The starting design is a nanobody, modelled against a DUF4347 domain-containing protein from Oscillatoriales.

Target sequence: MNTLTKFNKNNLFVDFNSDRSTEIAIIDPTIPECDRILNGIKTDTETYILKNQPDAIEQIAKILAKHTEIAALHIISHGSPGTLYLGKTELNNSNIENYKQQLQQWRKALTTNASIILYGCEIAAGNTGNQLLIKLHQLTGAK

Starting nanobody: DVQLQASGGGSVQAGGSLRLSCVASQNNFDFFQAGWYRQVPGSQRERVALIKGDRIYYAGSVEGRFTISRDNAKNSIYLQMNNLKPEDSAVYYCRALRYGDYWGQGTQVTVSS

Predicted complex (target, then binder):
């Protein structure tokens, strides 16, 4: 590692790594006009657009496999109460256990205090939405 | 799978110009987030220019001298480098993020004083 990450107290602390991002954005391929959504996200966030193919959870796992210490995972998708729609994948309370291994692989890339931020309308709504969020937190370790 | 092929490097005198090209193997490849990076041996890779959606960003050291452009119909991004300086000498890599993180193999730029 050729990065110099620490200085004495008279210098500004600088941890430059232009290739390292602490945030990743994942965009469902059917979401129009992503630029407006991305305006609220850090400029150095790595942004990926999924293939409109099964299995979106595995696609995210493969992207995250090349990363460590991700502090925030932004998922821009369609949704309904208790359901996340990503391309051709529907993630809900009834099938989330089918993705256990892939979701546990997400955990390996995330920091201890990482956030998963869902931009789908009303995914978290009601008891059904809360149950989905609990299961997702249990499997990924993120809040 | 997508592969990126960088070209256009070479040797030039200080003050000269070069145009780098990066071609994707997939037709009509959308370079939604893409950029150019450079690396001198023994140093970290530096981001030189970035396209993200409709926005373009440059490193301060190259702003006003370098121009990134995108032509999705030709599966290409470009870096026009004007008023080159010896400190611009490096291997230049293109990068694109789409379904994954793709890097070109690099093209050497050498600027002599």
């Amino acid at each position: 590692m050729n990065t110099l990450t620490k200085f004495n107290k008279n210098n500004l602390f600088v941890d430059f790594n232009s290739d390292r991002s602490t945030e990743i954005a994942i965009i469902d391929p059917t979401i129009p006009e992503c630029d407006r959504i991305l305006n609220g996200i850090k400029t150095d966030t790595e942004t990926y657009i999924l293939k409109n193919q099964p299995d979106a959870i595995e696609q995210i796992a493969k992207i995250l496999a090349k990363h460590t210490e991700i502090a925030a995972l932004h998922i821009i998708s369609h949704g309904s109460p208790g359901t996340l729609y990503l391309g051709k994948t529907e993630l809900n309370n009834s099938n989330i256990e089918n993705y256990k291994q892939q979701l546990q692989q997400w955990r390996k890339a995330l920091t201890t205090n990482a956030s998963i931020i869902l931009y789908g309308c009303e995914i978290a709504a009601g008891n059904t939405g809360n149950q989905l969020l609990i299961k997702l937190h249990q499997l990924t370790g993120a809040k | 799978d997508v592969q990126l092929q960088a070209s256009g490097g070479g040797s030039v005198q200080a003050g000269g110009s070069l145009r780098l090209s990066c071609v994707a193997s997939q037709n009509n490849f959308d370079f939604f987030q893409a950029g150019w990076y450079r690396q001198v041996p023994g140093s970290q890779r530096e981001r030189v220019a970035l396209i993200k959606g409709d926005r373009i960003y440059y490193a301060g050291s190259v702003e006003g001298r370098f121009t990134i452009s995108r032509d999705n119909a030709k599966n290409s991004i470009y870096l026009q480098m004007n008023n080159l300086k010896p400190e611009d000498s490096a291997v230049y890599y293109c990068r694109a993020l789409r379904y994954g993180d793709y890097w070109g193999q690099g093209t050497q730029v050498t600027v002599s004083s």

Residues are numbered sequentially along each chain, not by an antibody scheme. All structures and changes in binding are computed, and none has been confirmed by measurement.

The nanobody lies along the target strand from Glu46 to Ile49. From CDR1, Phe32 rests between this strand and target Cys34 and Leu38, while Gln33 hydrogen-bonds to target Thr47. CDR2 reaches target Asn39, Thr43 and Thr45. In CDR3, Arg95 forms a salt bridge with target Glu46, and Arg98 pairs backbones with target Ile49. Binder Asp54 and Asp101 sit near target Asp35 and Glu46, respectively.

Each round edits the nanobody's best version so far, called the parent.

## Round 1

Does changing Phe32 to Pro and Arg98 to Leu raise or lower affinity relative to the parent?

Prediction: It raises affinity, and both edits are kept.

The nanobody shifts on the target. Pro32 retains Phe's contacts with target Leu38, Thr47 and Ile49, trading Cys34 for Tyr48. Leu98 preserves the backbone bond to target Ile49 and offers it a nonpolar neighbour. A closer hydrophobic fit may outweigh the hydrogen bonds lost by binder Gln33 and Arg55, though neither edit is tested alone.

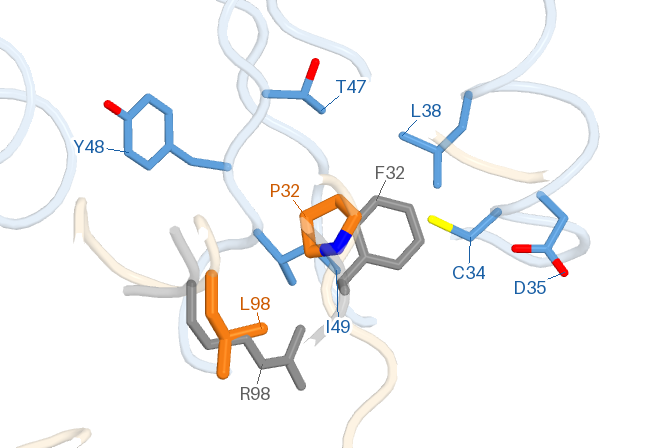
Phe32 to Pro and Arg98 to Leu near target Leu38, Thr47, Tyr48 and Ile49, with old side chains gray, new ones orange and target residues blue. In every panel, a dashed line is a polar contact in that particular model; the discussion ignores those that don't recur across predictions.

## Round 2

With Tyr57 to Gln and Leu98 to Asp, does the nanobody bind more tightly than the parent?

Prediction: No, binding is much weaker, and the parent stays.

In the parent, Tyr57 touches target Thr43 and Leu98 lies against target Ile49. The variant cannot be placed reliably. A carboxylate beside nonpolar Ile49 is a plausible liability, but Gln57 may contribute.

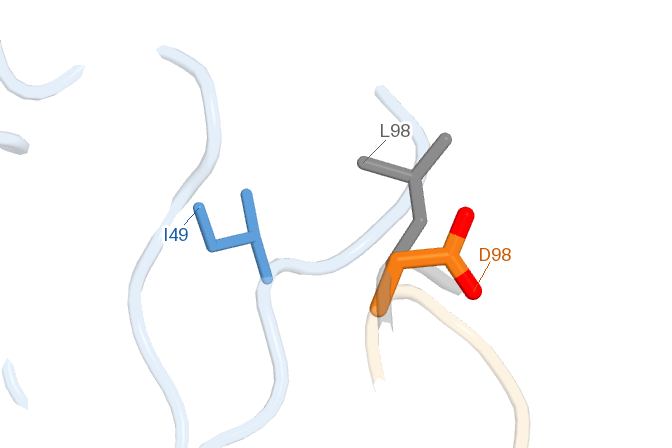
Leu98 to Asp beside target Ile49.

## Round 3

Where does a variant with Asp54 to Thr and Asp101 to Ala land relative to the parent?

Prediction: Above it, so it becomes the parent.

Thr54 keeps Asp's hydrogen bonds to target Asn39 and now nestles against target Asp35. Ala101 removes the negative charge near target Glu46 and just grazes Tyr48. Binder Lys52 also gains a hydrogen bond to target Thr47. Relief of charge repulsion probably helps, at one site or both.

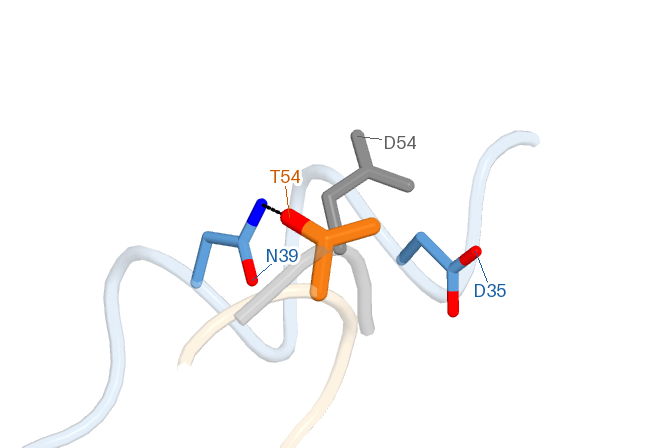
Asp54 to Thr beside target Asp35 and Asn39.

## Round 4

Is affinity lost or gained with Asn28 to Gly, Ala34 to Leu, Arg55 to Lys and Tyr57 to Asp?

Prediction: It is gained, and all four edits carry forward.

Positions 28 and 34 make no lasting target contact before or after. Lys55, like Arg, bonds to the backbone of target Asn39 and Ile41, and Asp57, like Tyr, touches target Thr43. Binder Leu50 gains contact with Thr43, while Lys52 loses its bond to that residue's backbone. These small changes do not clearly explain the gain.

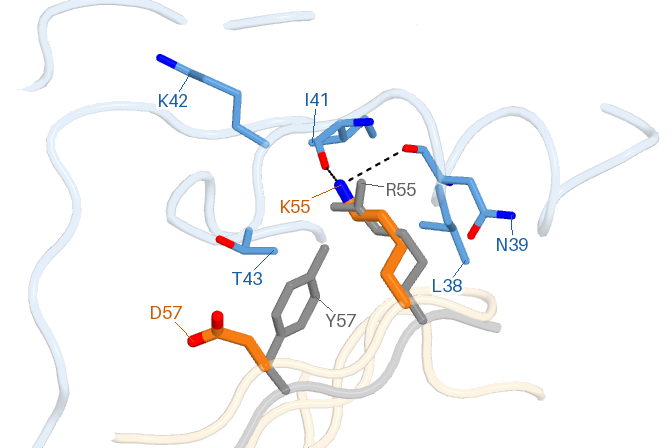
Arg55 to Lys and Tyr57 to Asp near target Asn39, Ile41 and Thr43.

## Round 5

Do Pro32 to Val, Lys52 to Leu, Arg95 to Asn and Leu97 to Val together tighten binding?

Prediction: No, binding is far weaker, and the edits are dropped.

Leu52 cannot make Lys's hydrogen bonds to target Thr47 and the backbone of Lys42 and Thr45. Asn95 gives up the salt bridge with target Glu46. Val32 loses target Tyr48, and Val97 holds only that residue, releasing Glu46 and Thr47. The salt bridge from framework Arg47 to target Asp44 also breaks. Losing so many polar links probably matters.

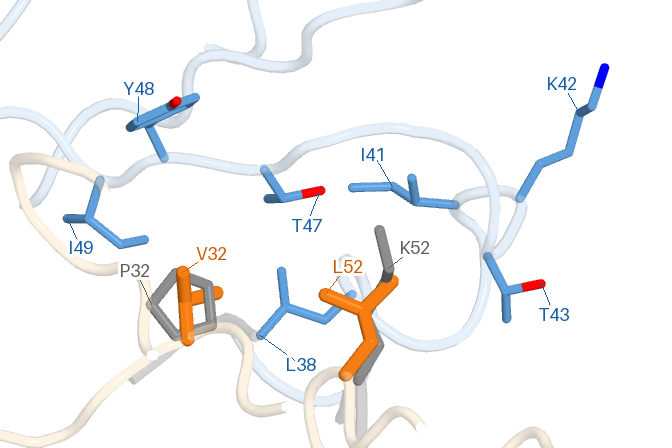
Lys52 to Leu and Pro32 to Val near target Leu38, Lys42, Thr47 and Tyr48.

## Round 6

Where do Asp30 to Phe and Ile56 to Thr place the design against the parent?

Prediction: Above it, and both edits are adopted.

Asp30 only brushes target Ile49, whereas Phe30 lies against target Glu33, Cys34 and Leu38. Position 56 has no regular target contact either way. The ring covering this partly hydrophobic patch is the likelier source of the gain, although it is not isolated.

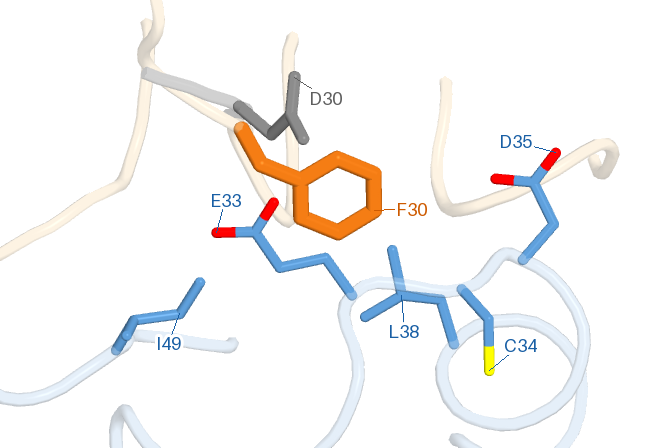
Asp30 to Phe near target Glu33, Cys34 and Leu38.

## Round 7

Does the nanobody lose or gain affinity with Leu50 to Thr, Leu98 to Val, Tyr99 to His and Ala101 to Tyr?

Prediction: It loses a great deal, and the parent stands.

In the parent, binder Leu50 touches target Thr43, Leu98 pairs with target Ile49, Tyr99 covers target Leu50 and Lys51, and Ala101 skims target Tyr48. No dependable arrangement emerges for the variant. Reshaping CDR3 may upset its fit along the strand, but no single edit can be blamed.

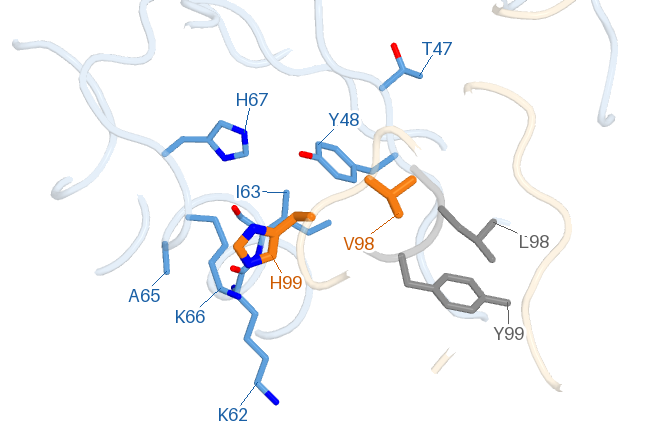
Tyr99 to His and Leu98 to Val, laid onto the parent's pose, with target Thr47, Tyr48, Lys62 and Ile63.

## Round 8

Is binding tighter with Gln33 to Glu and Tyr99 to Val?

Prediction: No, it is much weaker, so neither edit is kept.

Glu33 retains the hydrogen bond to target Thr47's backbone but brings negative charge to an acidic surface. Val99 still touches target Lys51 and adds a backbone bond to Ile49, yet loses Tyr's contact with target Leu50. Either the charge or the missing ring could be responsible.

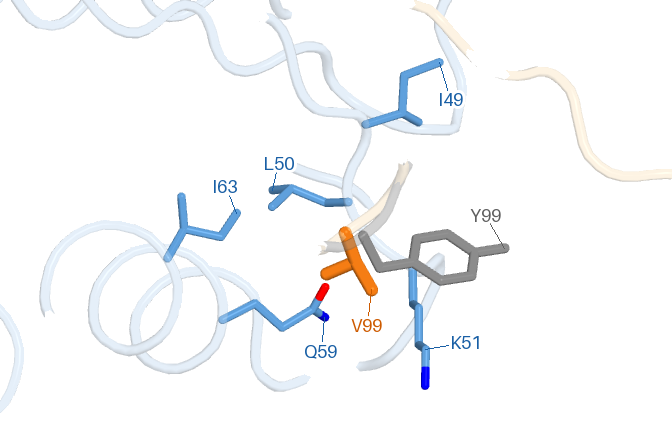
Tyr99 to Val near target Ile49, Leu50 and Lys51.

## Round 9

How does a variant with Gln33 to His and Lys52 to Tyr compare with the parent?

Prediction: It lands far below and is set aside.

His33 loses the bond to target Thr47's backbone and only skims the strand. Tyr52 touches target Thr43 but gives up Lys's hydrogen bonds and its contacts with target Leu38 and Ile41. Binder Arg47's salt bridge goes too. As with Leu in round 5, the replacement at 52 lacks the flexible reach and amine that seem to suit this site.

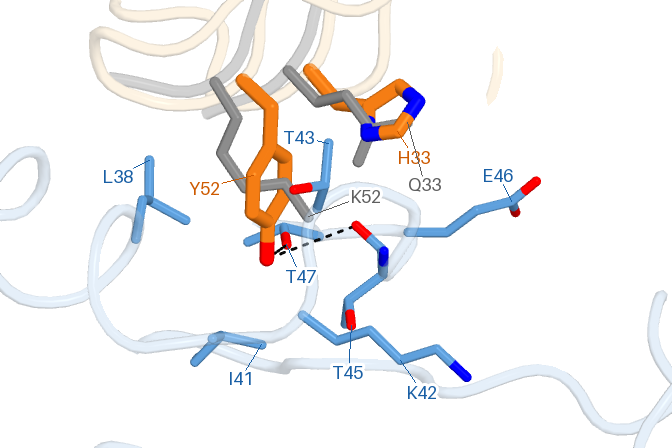
Lys52 to Tyr and Gln33 to His near target Lys42, Thr43, Thr45 and Thr47.

## Round 10

Do Pro32 to Met and Leu50 to Ser cost affinity or add to it?

Prediction: They cost a lot, and the parent remains.

Met32 abandons Pro's seat between target Leu38 and the strand, and the smaller Ser50 hardly reaches target Thr43. The nanobody shifts, and its Phe31 takes over target Cys34 and Leu38 from Phe30. That substitute packing apparently does not compensate.

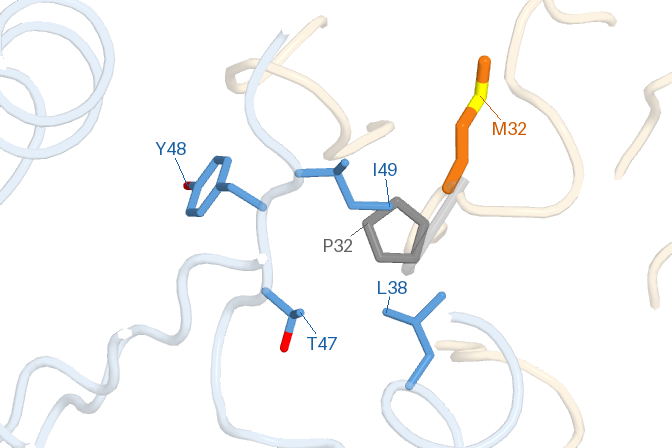
Pro32 to Met near target Leu38, Thr47, Tyr48 and Ile49.

## Round 11

Does changing both Gly53 and Gly100 to Ile strengthen binding?

Prediction: No, it weakens sharply, and both glycines stay.

Ile53 presses on target Asp35 and Leu38, which Gly only grazes, while position 100 remains in slight contact with target Tyr48. Meanwhile binder Phe30 loses target Cys34, Lys52 loses target Leu38, and Arg47's salt bridge breaks. The added bulk may displace neighbours or strain the loops.

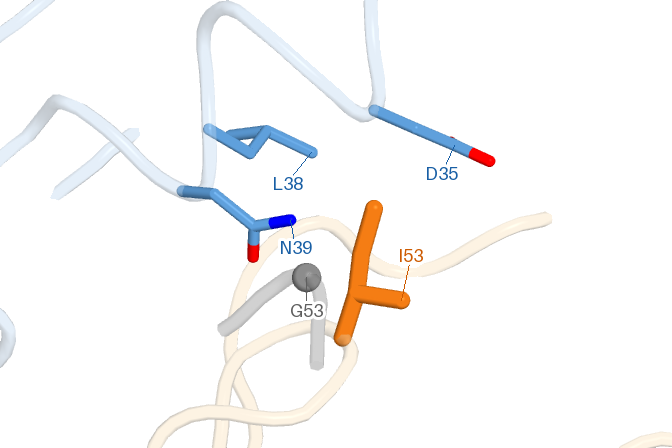
Gly53 to Ile beside target Asp35, Leu38 and Asn39.

## Round 12

Where does the design land with Phe30 to Leu and Arg95 to Tyr?

Prediction: Far below the parent, which is retained.

The edits remove the ring over target Cys34 and Leu38 and the positive charge paired with target Glu46. The variant's placement is too uncertain to show new contacts, and either loss could matter.

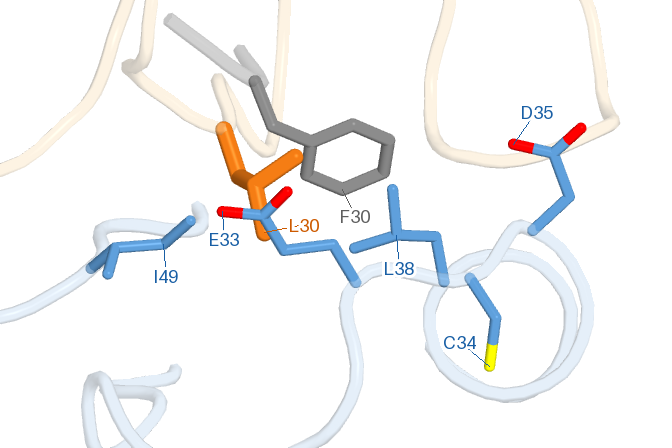
Phe30 to Leu, laid onto the parent's pose, near target Glu33, Cys34 and Leu38.

## Round 13

Does affinity fall or rise with Phe30 to Trp, Lys52 to Glu, Gly53 to Asn and Arg95 to Lys?

Prediction: It falls steeply, and the variant is discarded.

No trustworthy binding position is found. Trp30 and Asn53 add bulk near target Leu38, and Lys95 shortens the reach toward target Glu46. Glu52 is a natural suspect, since it cannot donate hydrogen bonds to the target backbone as Lys does, but its share is unknown.

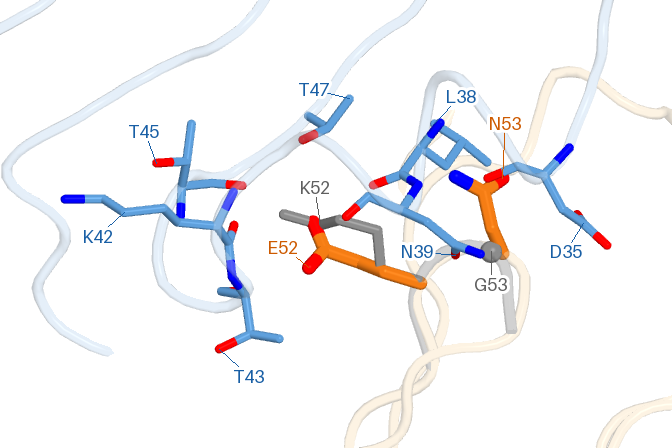
Lys52 to Glu and Gly53 to Asn, laid onto the parent's pose, near target Asp35, Leu38, Lys42 and Thr45.

## Round 14

Does a variant with Pro32 to Phe and Gly100 to Tyr bind more tightly than the parent?

Prediction: No, it binds far more weakly and is dropped.

Restoring Phe32 forfeits target Tyr48. Tyr100 reaches target Lys62 and Ile63, where Gly only brushes Tyr48. Binder Phe30 loses target Cys34, Thr54 loses a hydrogen bond to target Asn39, and Arg47's salt bridge opens. The new contacts seem to come at the expense of established ones.

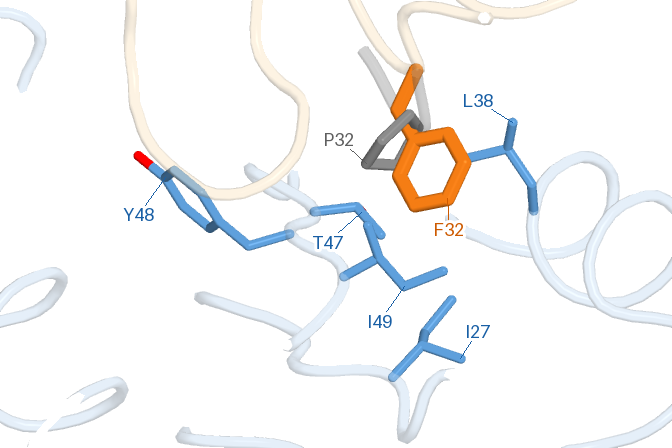
Pro32 to Phe near target Leu38, Thr47, Tyr48 and Ile49.

## Round 15

Where do Lys55 to Tyr and Gly100 to Val leave the design?

Prediction: Far below the parent, so neither carries forward.

Tyr55 touches target Thr43 instead of bonding to the backbone of Asn39 and Ile41, as both Lys and Arg do. Val100, like Gly, scarcely meets target Tyr48. The lost hydrogen bonds may explain the drop, though every variant replacing Gly100 also fares badly.

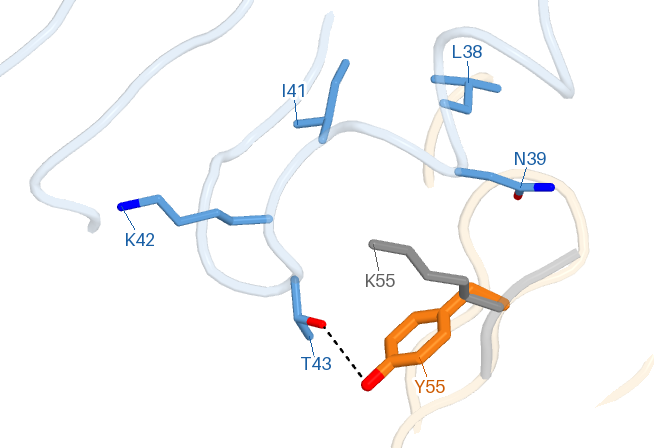
Lys55 to Tyr near target Asn39, Ile41 and Thr43.

## Round 16

Is affinity lost or gained with Gly53 to Lys and Leu97 to Ile?

Prediction: Much is lost, and the parent is unchanged.

Lys53 turns a glancing contact into a salt bridge with target Asp35. However, Ile97 loses Leu's contact with target Thr47, Pro32 loses target Tyr48, Phe30 loses target Cys34, and Arg47's salt bridge breaks. An attractive charge pair apparently cannot offset a disturbed fit.

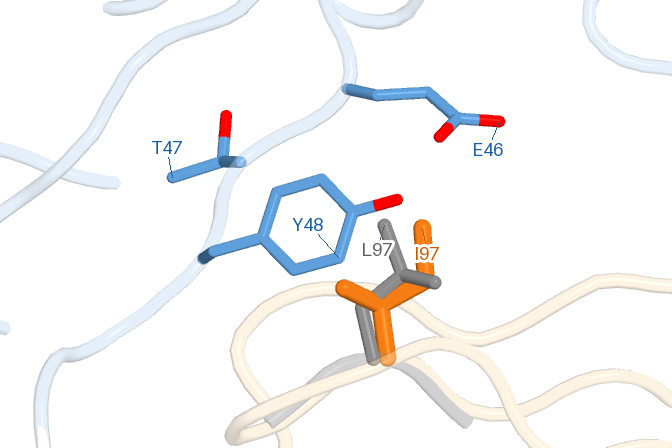
Leu97 to Ile beside target Glu46, Thr47 and Tyr48.

## Round 17

Do Pro32 to Ala, Leu50 to Ile, Gly53 to Glu and Leu98 to Tyr give tighter binding?

Prediction: No, binding is far weaker, and the parent is kept.

Ala32 holds the strand but no longer reaches target Leu38. Glu53 puts a negative charge against target Asp35, and binder Lys52 loses its bond to target Lys42's backbone. Ile50 and Tyr98 preserve their positions' contacts with target Thr43 and Ile49, so positions 32 and 53 are the likelier causes.

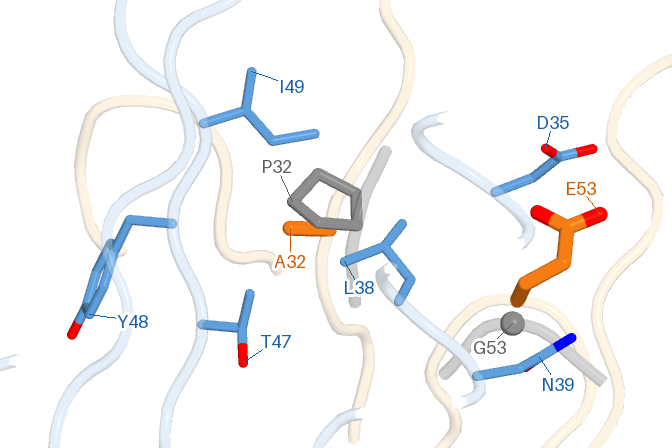
Pro32 to Ala and Gly53 to Glu near target Asp35, Leu38, Thr47 and Ile49.

## What the target wants

The best design comes from round 6 and carries the edits of rounds 1, 3, 4 and 6. It is predicted to bind far better than the start, through a confidently modelled interface.

Final nanobody: DVQLQASGGGSVQAGGSLRLSCVASQNGFFFPQLGWYRQVPGSQRERVALIKGTKTDYAGSVEGRFTISRDNAKNSIYLQMNNLKPEDSAVYYCRALLYGAYWGQGTQVTVSS

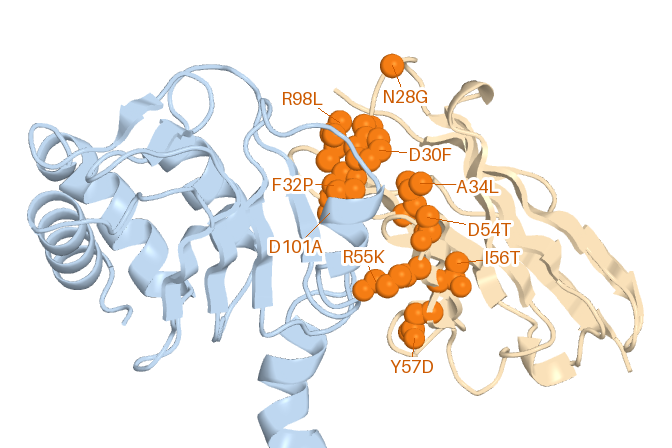
The whole final complex, with the target pale blue, the binder pale orange and side chains that differ from the start as orange spheres.

Because edits always come in groups, preferences at single positions are inferences. The predictions favor hydrophobic cover from CDR1, with Phe30 over target Cys34 and Leu38 and compact Pro32 between Leu38 and the strand. Along that strand, they favor Gln33 bonding to target Thr47, Leu97 spanning Glu46 to Tyr48, Leu98 pairing backbones with Ile49, and aromatic Tyr99 over target Leu50 and Lys51.

The polar links favor long, positive side chains: Lys52 and Lys55 donate hydrogen bonds to the target backbone, while Arg47 and Arg95 pair with target Asp44 and Glu46. Neutral Thr54 suits target Asp35 and Asn39, and binder Leu50 supplies nonpolar contact with target Thr43.

The predictions argue against negative charge near target Asp35, Glu46 or Ile49, against replacing Gly53 or Gly100, and against trading the hydrogen bonds at binder positions 52 and 55 for hydrophobic bulk.